Substitutions in a nanobody modelled against a DUF4926 domain-containing protein

A strand leucine, set among polar residues and near an acidic stretch, offered a distinctly hydrophobic foothold on the target, a DUF4926 domain-containing protein from Candidatus Pacearchaeota. All structures and outcomes here came from prediction, not measurement, and real binding may differ.

Target sequence: MNTKYKRHQKVKLLQAPDPEDVEYHTENLANEEAAQTTPIEAGMLGEINVILQNGTYHVKILDDKGQELAYAPFDEDSLEAAD

Starting nanobody: QVQLQESGGGLVQAGGSLRLSCAASGTILRRFLYGWYRQAPGKERELVAGIIGGRYTFYADSVKSRFTISRDNAKNTVYLQMNSLKPEDTAVYYCAARALFDPDVMYWGQGTQVTVSS

The predicted pose of the binder on its target:
């Protein structure tokens, strides 16, 4: 399958995901509750985690310090290349 | 570690239905992307359907609208409902689990045969 984005590629979110589809990164136990309340919004940065099917992607979303915040699915049109 | 066991395969006439089940056991089962793949003789293994969490689903174009993936979190079981089956759906069907936070880690079931007669 020839896809627009590749695994590990840096992207910017153009749209917020459905909050019910967001999985917050729980390995950061010191900030677990704060991470679960941080909204995921357009303009945030991420990187491609898994290439799904039919032009959709599972994205690792980064906080403002570049650390793993959450994961969510996005269609291709909800992302743009960041670099 | 995750172990996956498929069931529900068999022989069915074209136009018929089957429901595959994938029982998952192990630790931290909620942190996986579950999927069904299939492999026909002489062909590469291909994605059929996947589910993230309890509700985000995606499908190969060849099965869209005919197949439905779902998950029962209480039973740690993923299902594939296959309707309007065609002979080209004949394959070994595999359940797979991909670790959400380490996606290079992927577990496979042993597979279950589905044969659709014309």
């Amino acid at each position: 399958m020839n896809t627009k984005y590749k695994r590990h590629q840096k992207v910017k979110l153009l749209q917020a995901p459905d909050p019910e589809d967001v999985e917050y990164h729980t390995e950061n136990l010191a900030n677990e509750e704060a991470a679960q309340t941080t909204p995921i919004e357009a303009g945030m940065l991420g990187e491609i985690n898994v290439i799904l099917q039919n032009g959709t992607y599972h994205v690792k979303i980064l906080d403002d310090k570049g650390q793993e915040l959450a994961y969510a699915p996005f269609d291709e049109d909800s992302l743009e290349a960041a670099d | 570690q995750v172990q996956l066991q498929e069931s529900g395969g068999g022989l069915v006439q074209a136009g018929g239905s089957l429901r595959l089940s994938c029982a998952a056991s192990g630790t931290i089962l909620r942190r996986f992307l579950y999927g069904w793949y299939r492999q026909a003789p002489g062909k590469e293994r291909e994605l059929v359907a996947g589910i993230i969490g309890g509700r985000y689903t995606f499908y190969a174009d060849s099965v869209k609208s005919r197949f439905t993936i779902s998950r029962d979190n209480a039973k740690n079981t993923v299902y594939l409902q296959m309707n309007s089956l065609k002979p080209e759906d004949t394959a070994v069907y595999y359940c797979a689990a991909r670790a959400l936070f380490d996606p290079d880690v992927m577990y496979w079931g042993q597979g279950t045969q589905v044969t659709v007669s014309s």

Numbering ran sequentially along each chain, without an antibody scheme. Every substitution was in the binder, and each design was compared with the parent, the best design up to that point.

The first design combined Phe101Tyr and Pro103Leu in CDR3, where Phe101 had packed against target His25 and Tyr71, and Pro103 against target Val50. It ranked worse. No reliable pose emerged, so the effect of the added hydroxyl could not be separated from that of losing the proline's rigidity.

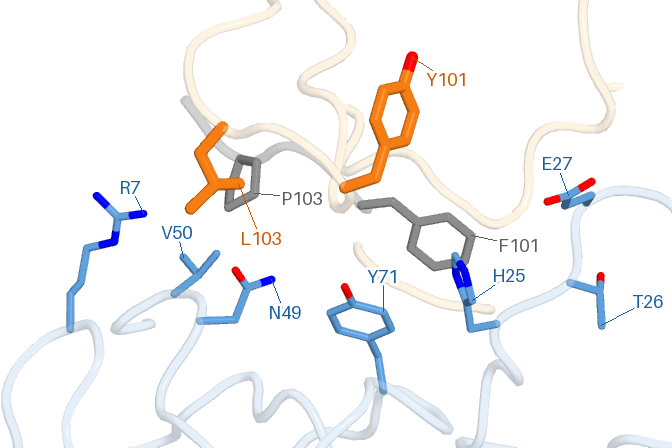
Phe101Tyr and Pro103Leu near target His25, Val50 and Tyr71, with old side chains gray, new ones orange and target residues blue. The close-ups each come from a single predicted structure, whose polar contacts are dashed; the discussion ignores those that don't recur across predictions.

Arg31His in CDR1 was paired with Phe58Pro in CDR2. Arg31 had only grazed target Thr26 and Glu27, while Phe58 had rested on target Leu52 and Gln53. Computed binding went down, and the binder could not be placed with confidence. Proline may have distorted the backbone as well as removing an aromatic surface.

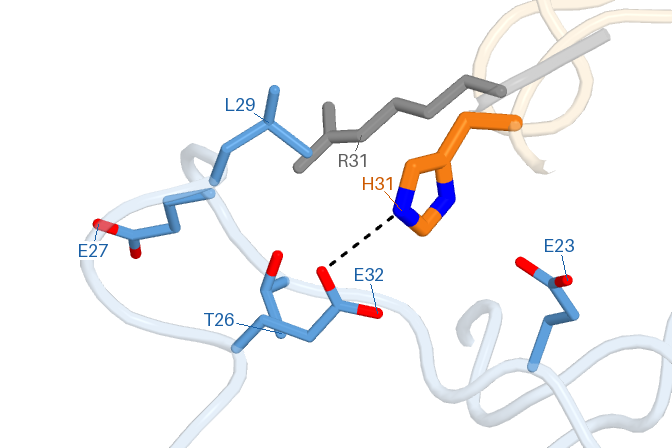
Arg31His with target Glu23, Thr26 and Glu27.

Phe101Thr and Pro103Tyr replaced the CDR3 ring lying on target His25 and Tyr71 and the proline on target Val50. The pair was predicted to be deleterious. The pose was uncertain, though shrinking one side chain while enlarging the other could have spoiled the loop's fit.

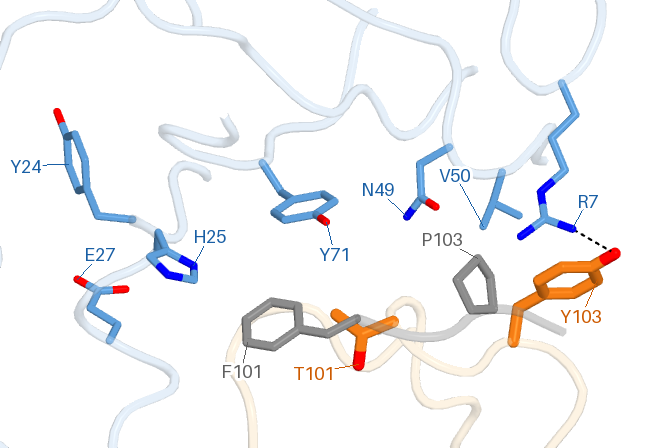
Phe101Thr and Pro103Tyr with target His25, Val50 and Tyr71.

Pro103Tyr was next combined with Tyr56Lys, which removed a CDR2 ring from target Pro73 along with the proline from target Val50. This design ranked far worse and gave no dependable pose. A flexible, charged lysine was plausibly a poor partner for the target's nonpolar proline.

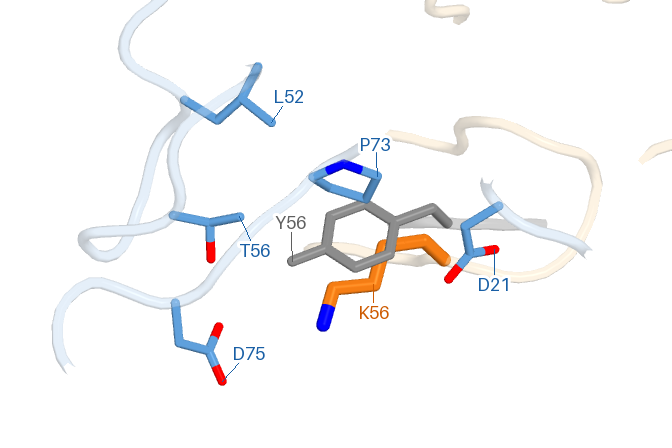
Tyr56Lys with target Asp21, Thr56 and Pro73.

Leu33Trp changed a CDR1 residue with no steady contact, and Arg55Ser removed a CDR2 arginine that had formed salt bridges with target Asp18, Glu20 and Asp21. Together they were predicted to be neutral, and the parent was kept. Trp33 reached target Leu52, while Ser55 hydrogen-bonded to target Glu20 and, through the backbone, Asp21. Elsewhere, binder Arg30 gained a salt bridge to target Glu32, binder Arg31 a hydrogen bond to the target Thr26 backbone, and binder Ile52 packing on target Pro73. These gains may have offset the lost salt bridges.

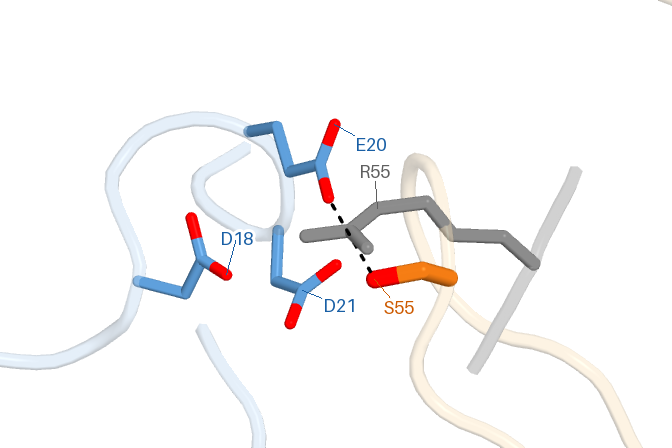
Arg55Ser with target Asp18, Glu20 and Asp21.

Arg55Trp removed the same salt bridges, while Phe101Leu took the aromatic ring away from target His25 and Tyr71. The combination was predicted to destabilize the complex. Without a trustworthy pose, the loss could not be traced to either position.

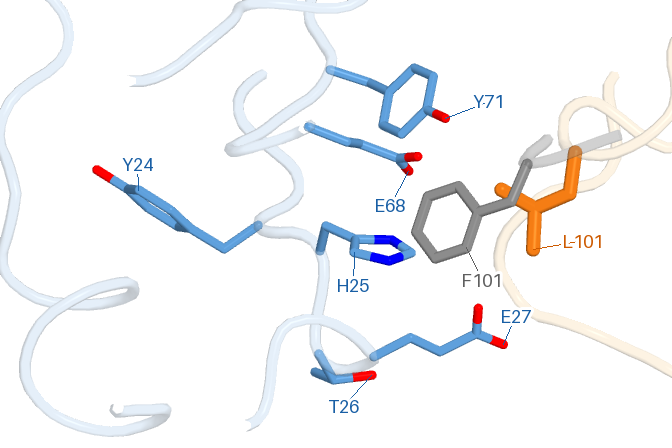
Phe101Leu with target His25 and Tyr71.

Phe58Lys altered the binder's contact with target Leu52 and Gln53, and Asp104Gly deleted a CDR3 salt bridge to target Arg7. Computed binding fell. The placement was again unreliable, but giving up both hydrophobic packing and a charge pair was a reasonable explanation.

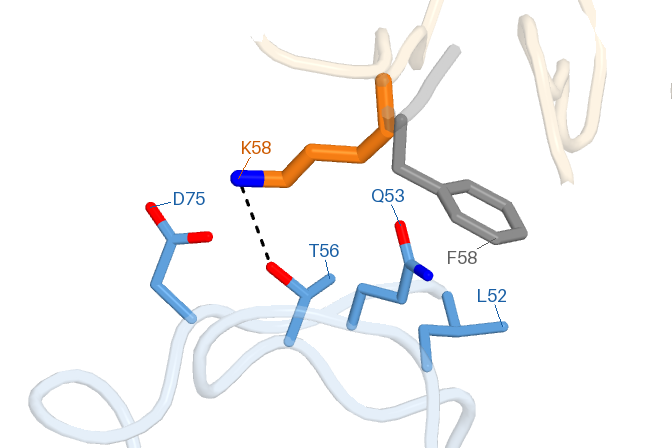
Phe58Lys with target Leu52, Gln53 and Thr56.

Leu33Ile reshaped the CDR1 residue that lacked a steady partner, and Tyr56Phe removed the hydroxyl from the ring on target Pro73. The pair was predicted to stabilize the complex, and this design became the parent. Ile33 packed on target Leu52, and Phe56 lay against target Asp21 and Thr56 as well as Pro73. Broader packing probably helped, although neither substitution was tested alone.

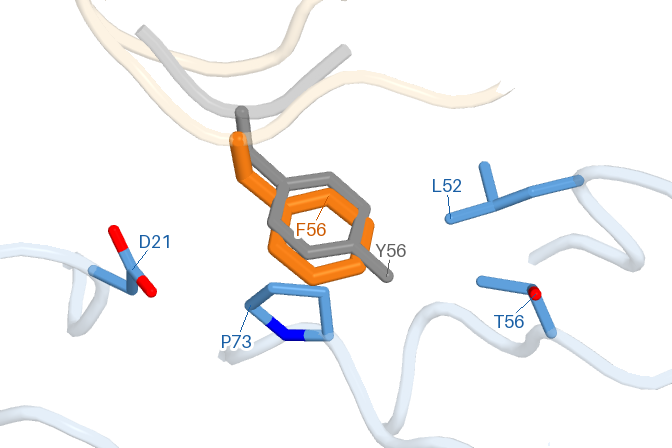
Tyr56Phe with target Asp21, Thr56 and Pro73.

Ile33Arg and Phe101His changed the binder residues packing on target Leu52 and on target His25 and Tyr71, respectively. Computed binding went down sharply. No convincing pose was found; polar side chains may have been ill suited to both packing sites.

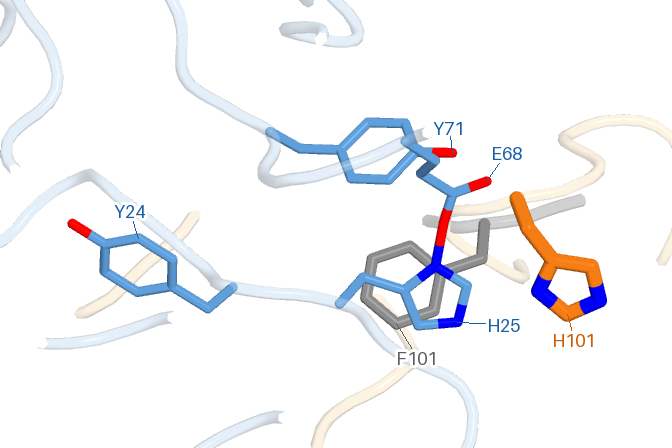
Phe101His with target His25 and Tyr71.

Phe56Tyr restored the hydroxyl to the ring on target Asp21, Thr56 and Pro73. It came with Leu100Arg in CDR3, where the leucine had packed on target Glu23, His58 and Tyr71 and made a backbone hydrogen bond to target Asn49. The design ranked far worse. Tyr56 gained a hydrogen bond to target Asp75 but packed only on Pro73, and Arg100 gained a salt bridge to target Glu23 but lost Tyr71. The new polar bonds apparently did not repay the lost packing.

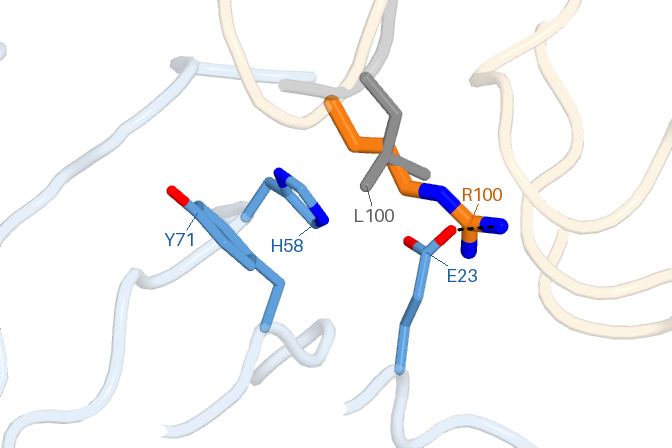
Leu100Arg with target Glu23, His58 and Tyr71.

Phe58Leu and Phe101Tyr modified the binder rings resting on target Leu52 and Gln53 and on target His25 and Tyr71. They were predicted to be strongly deleterious. Leu58 kept only target Leu52, Tyr101 kept both partners, and binder Arg55 lost its salt bridge to target Asp21. These modest differences did not fully explain so large a drop.

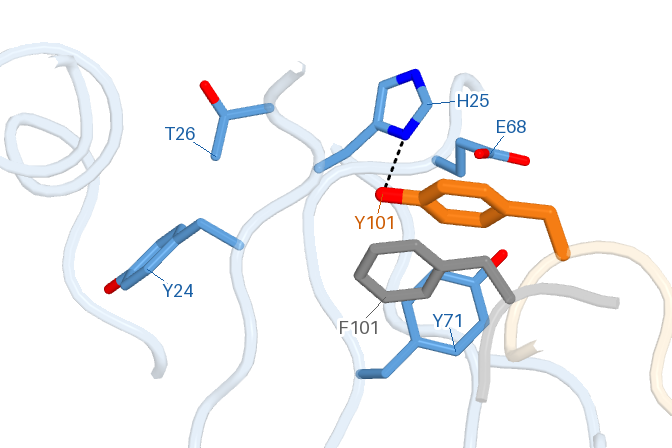
Phe101Tyr with target His25 and Tyr71.

Gly54Arg added a side chain at a CDR2 position with no steady contact. Leu100Ile moved the branch point of the residue touching target Glu23, Asn49, His58 and Tyr71. Computed binding went up, and both substitutions passed into the new parent. Arg54 merely brushed target Glu20 and Asp21, while Ile100 kept its partners except Glu23. Binder Arg30 and Arg31 now packed on target Glu23, and framework Leu47 on target Gln53, whereas binder Arg55 lost its packing on target Glu20 and its salt bridges to Asp18 and Asp21. The gain may have reflected a resettling of the whole interface, and neither substitution could be credited separately.

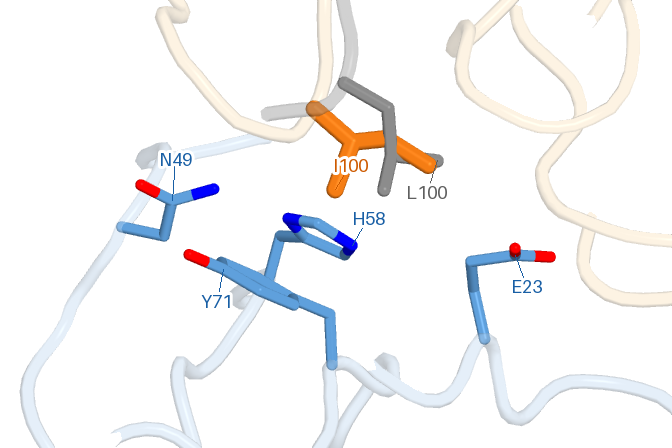
Leu100Ile with target Glu23, Asn49, His58 and Tyr71.

Arg98Leu and Phe101Lys changed CDR3 residues that had packed on target Val50 and on target His25 and Tyr71. The pair was predicted to destabilize the complex severely. Leu98 still touched target Val50. Lys101 packed on and hydrogen-bonded to target His25 and formed a salt bridge with Glu68, but left Tyr71. Binder Arg30 also lost its salt bridge to target Glu32, and binder Arg31 its packing on target Glu23. Once more, a new charge pair seemed a poor exchange for the contacts surrendered.

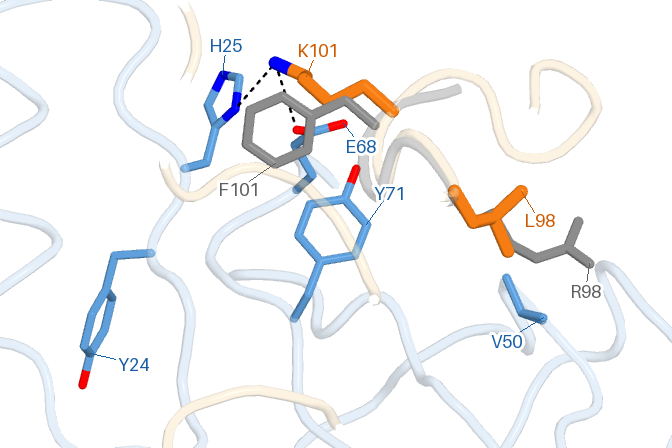
Arg98Leu and Phe101Lys with target His25, Val50, Glu68 and Tyr71.

Arg30Lys replaced a CDR1 arginine that formed salt bridges with target Glu23 and Glu32, and Phe101Thr shrank the residue on target His25 and Tyr71. The design ranked worse. Lys30 made no lasting contact, and Thr101 touched only target Tyr71. Positive charge alone appeared insufficient to hold the glutamates, and threonine was probably too small to span both rings.

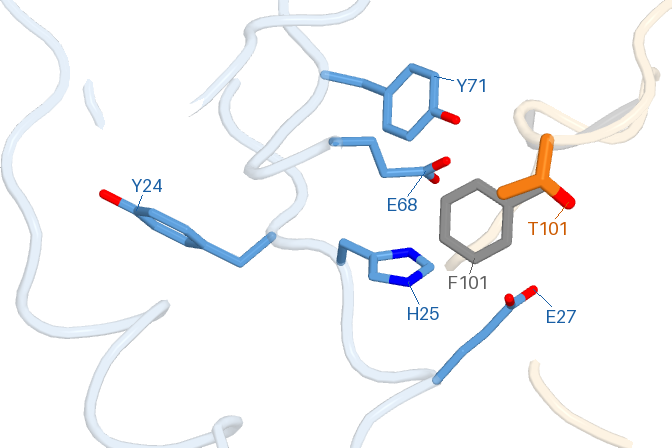
Phe101Thr with target His25 and Tyr71.

Arg31Asn was combined with Arg55Ser. In the parent, Arg31 packed on and formed a salt bridge with target Glu23 and hydrogen-bonded to target Thr26, while Arg55 only skimmed target Glu20 and Asp21. Computed binding declined. Asn31 and Ser55 made only backbone hydrogen bonds, to target Glu23 and Asp21 respectively, and binder Arg54 settled against target Glu20. Losing Arg31 was the likelier cause, since Arg55 had been making so little contact.

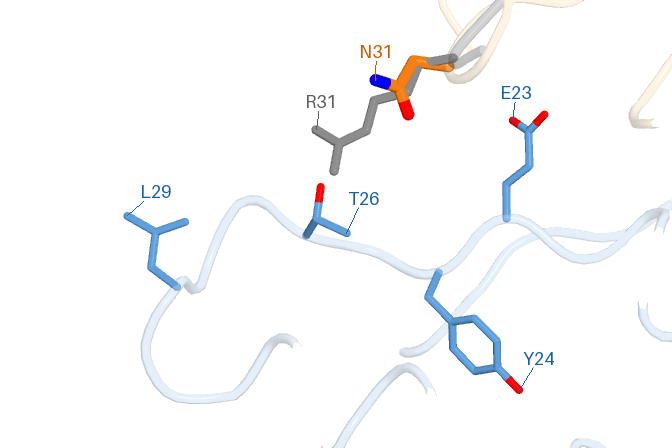
Arg31Asn with target Glu23 and Thr26.

Phe101Leu, at the contact with target His25 and Tyr71, was paired with Asp104Arg, which reversed the charge facing target Arg7. This was predicted to be deleterious. Leu101 retained only target Tyr71, and Arg104 found no steady partner. Reduced packing and the broken salt bridge could both have contributed.

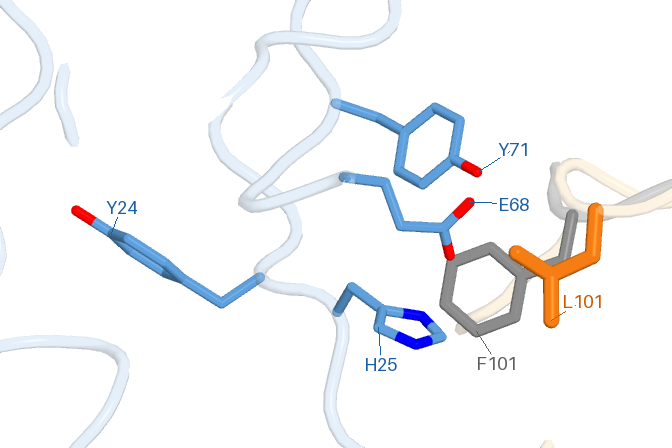
Phe101Leu with target His25 and Tyr71.

Ile52Asn made polar a CDR2 residue that had packed on target Leu52, His58 and Pro73, and Arg55Lys changed the arginine lying loosely by target Glu20 and Asp21. The design ranked far worse. Asn52 lost target Pro73, and Lys55 had no steady contact. Binder Ile33 reached target Val50 and binder Arg54 reached target Glu20 and Asp21, but binder Arg31, Phe58 and Asp61 lost contacts with target Thr26, Leu52 and Asn54, respectively. An amide in this hydrophobic cluster may have unsettled the surrounding interface.

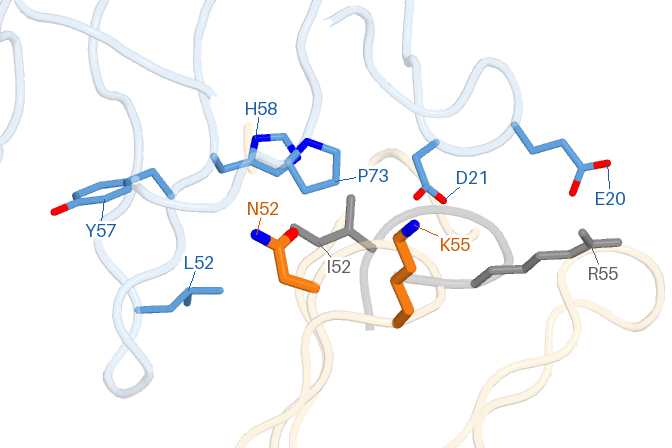
Ile52Asn and Arg55Lys with target Glu20, Asp21, Leu52, His58 and Pro73.

The best design overall carried Leu33Ile, Gly54Arg, Tyr56Phe and Leu100Ile. It ranked far better than the starting nanobody, and its predicted interface was of moderate confidence.

Final nanobody: QVQLQESGGGLVQAGGSLRLSCAASGTILRRFIYGWYRQAPGKERELVAGIIGRRFTFYADSVKSRFTISRDNAKNTVYLQMNSLKPEDTAVYYCAARAIFDPDVMYWGQGTQVTVSS

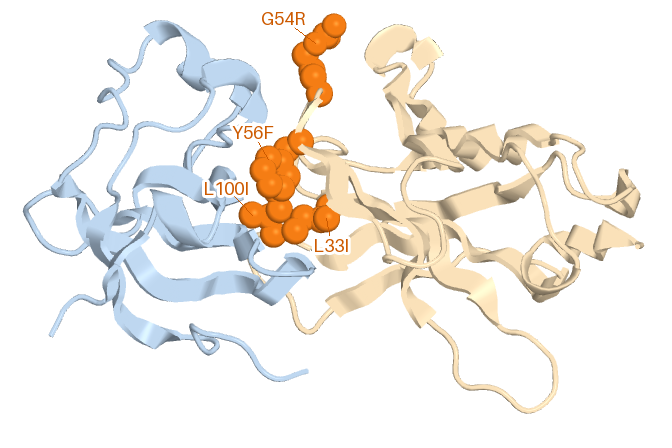
The whole final complex, with the target pale blue, the binder pale orange and side chains that differ from the start as orange spheres.

Although paired substitutions left individual contributions uncertain, the predictions favored hydrophobic coverage of the target's strands. In the final model, binder Ile52 lay on target Leu52, His58 and Pro73, binder Phe56 on target Thr56 and Pro73, and binder Phe58 on target Leu52 and Gln53. Binder Ile33 had come to rest on target His58, which binder Ile100 also covered while packing on target Tyr71 and making a backbone hydrogen bond to target Asn49. Binder Arg98 and Pro103 covered target Val50. Phenylalanine was favored at binder position 101, spanning target His25 and Tyr71; every design that replaced it ranked lower.

Around this core, the predictions favored arginines at binder positions 30 and 31 for target Glu23, Thr26 and Glu32, and aspartate at binder position 104 for target Arg7. Framework Leu47 and Asp61 added contacts with target Gln53 and Asn54, while salt bridges from binder Arg55 appeared dispensable. The changes to avoid, on these predictions, were shrinking the aromatic side chains, replacing binder Pro103 with a bulky residue, and putting charged or polar groups at the hydrophobic positions, even where they offered a new hydrogen bond or salt bridge.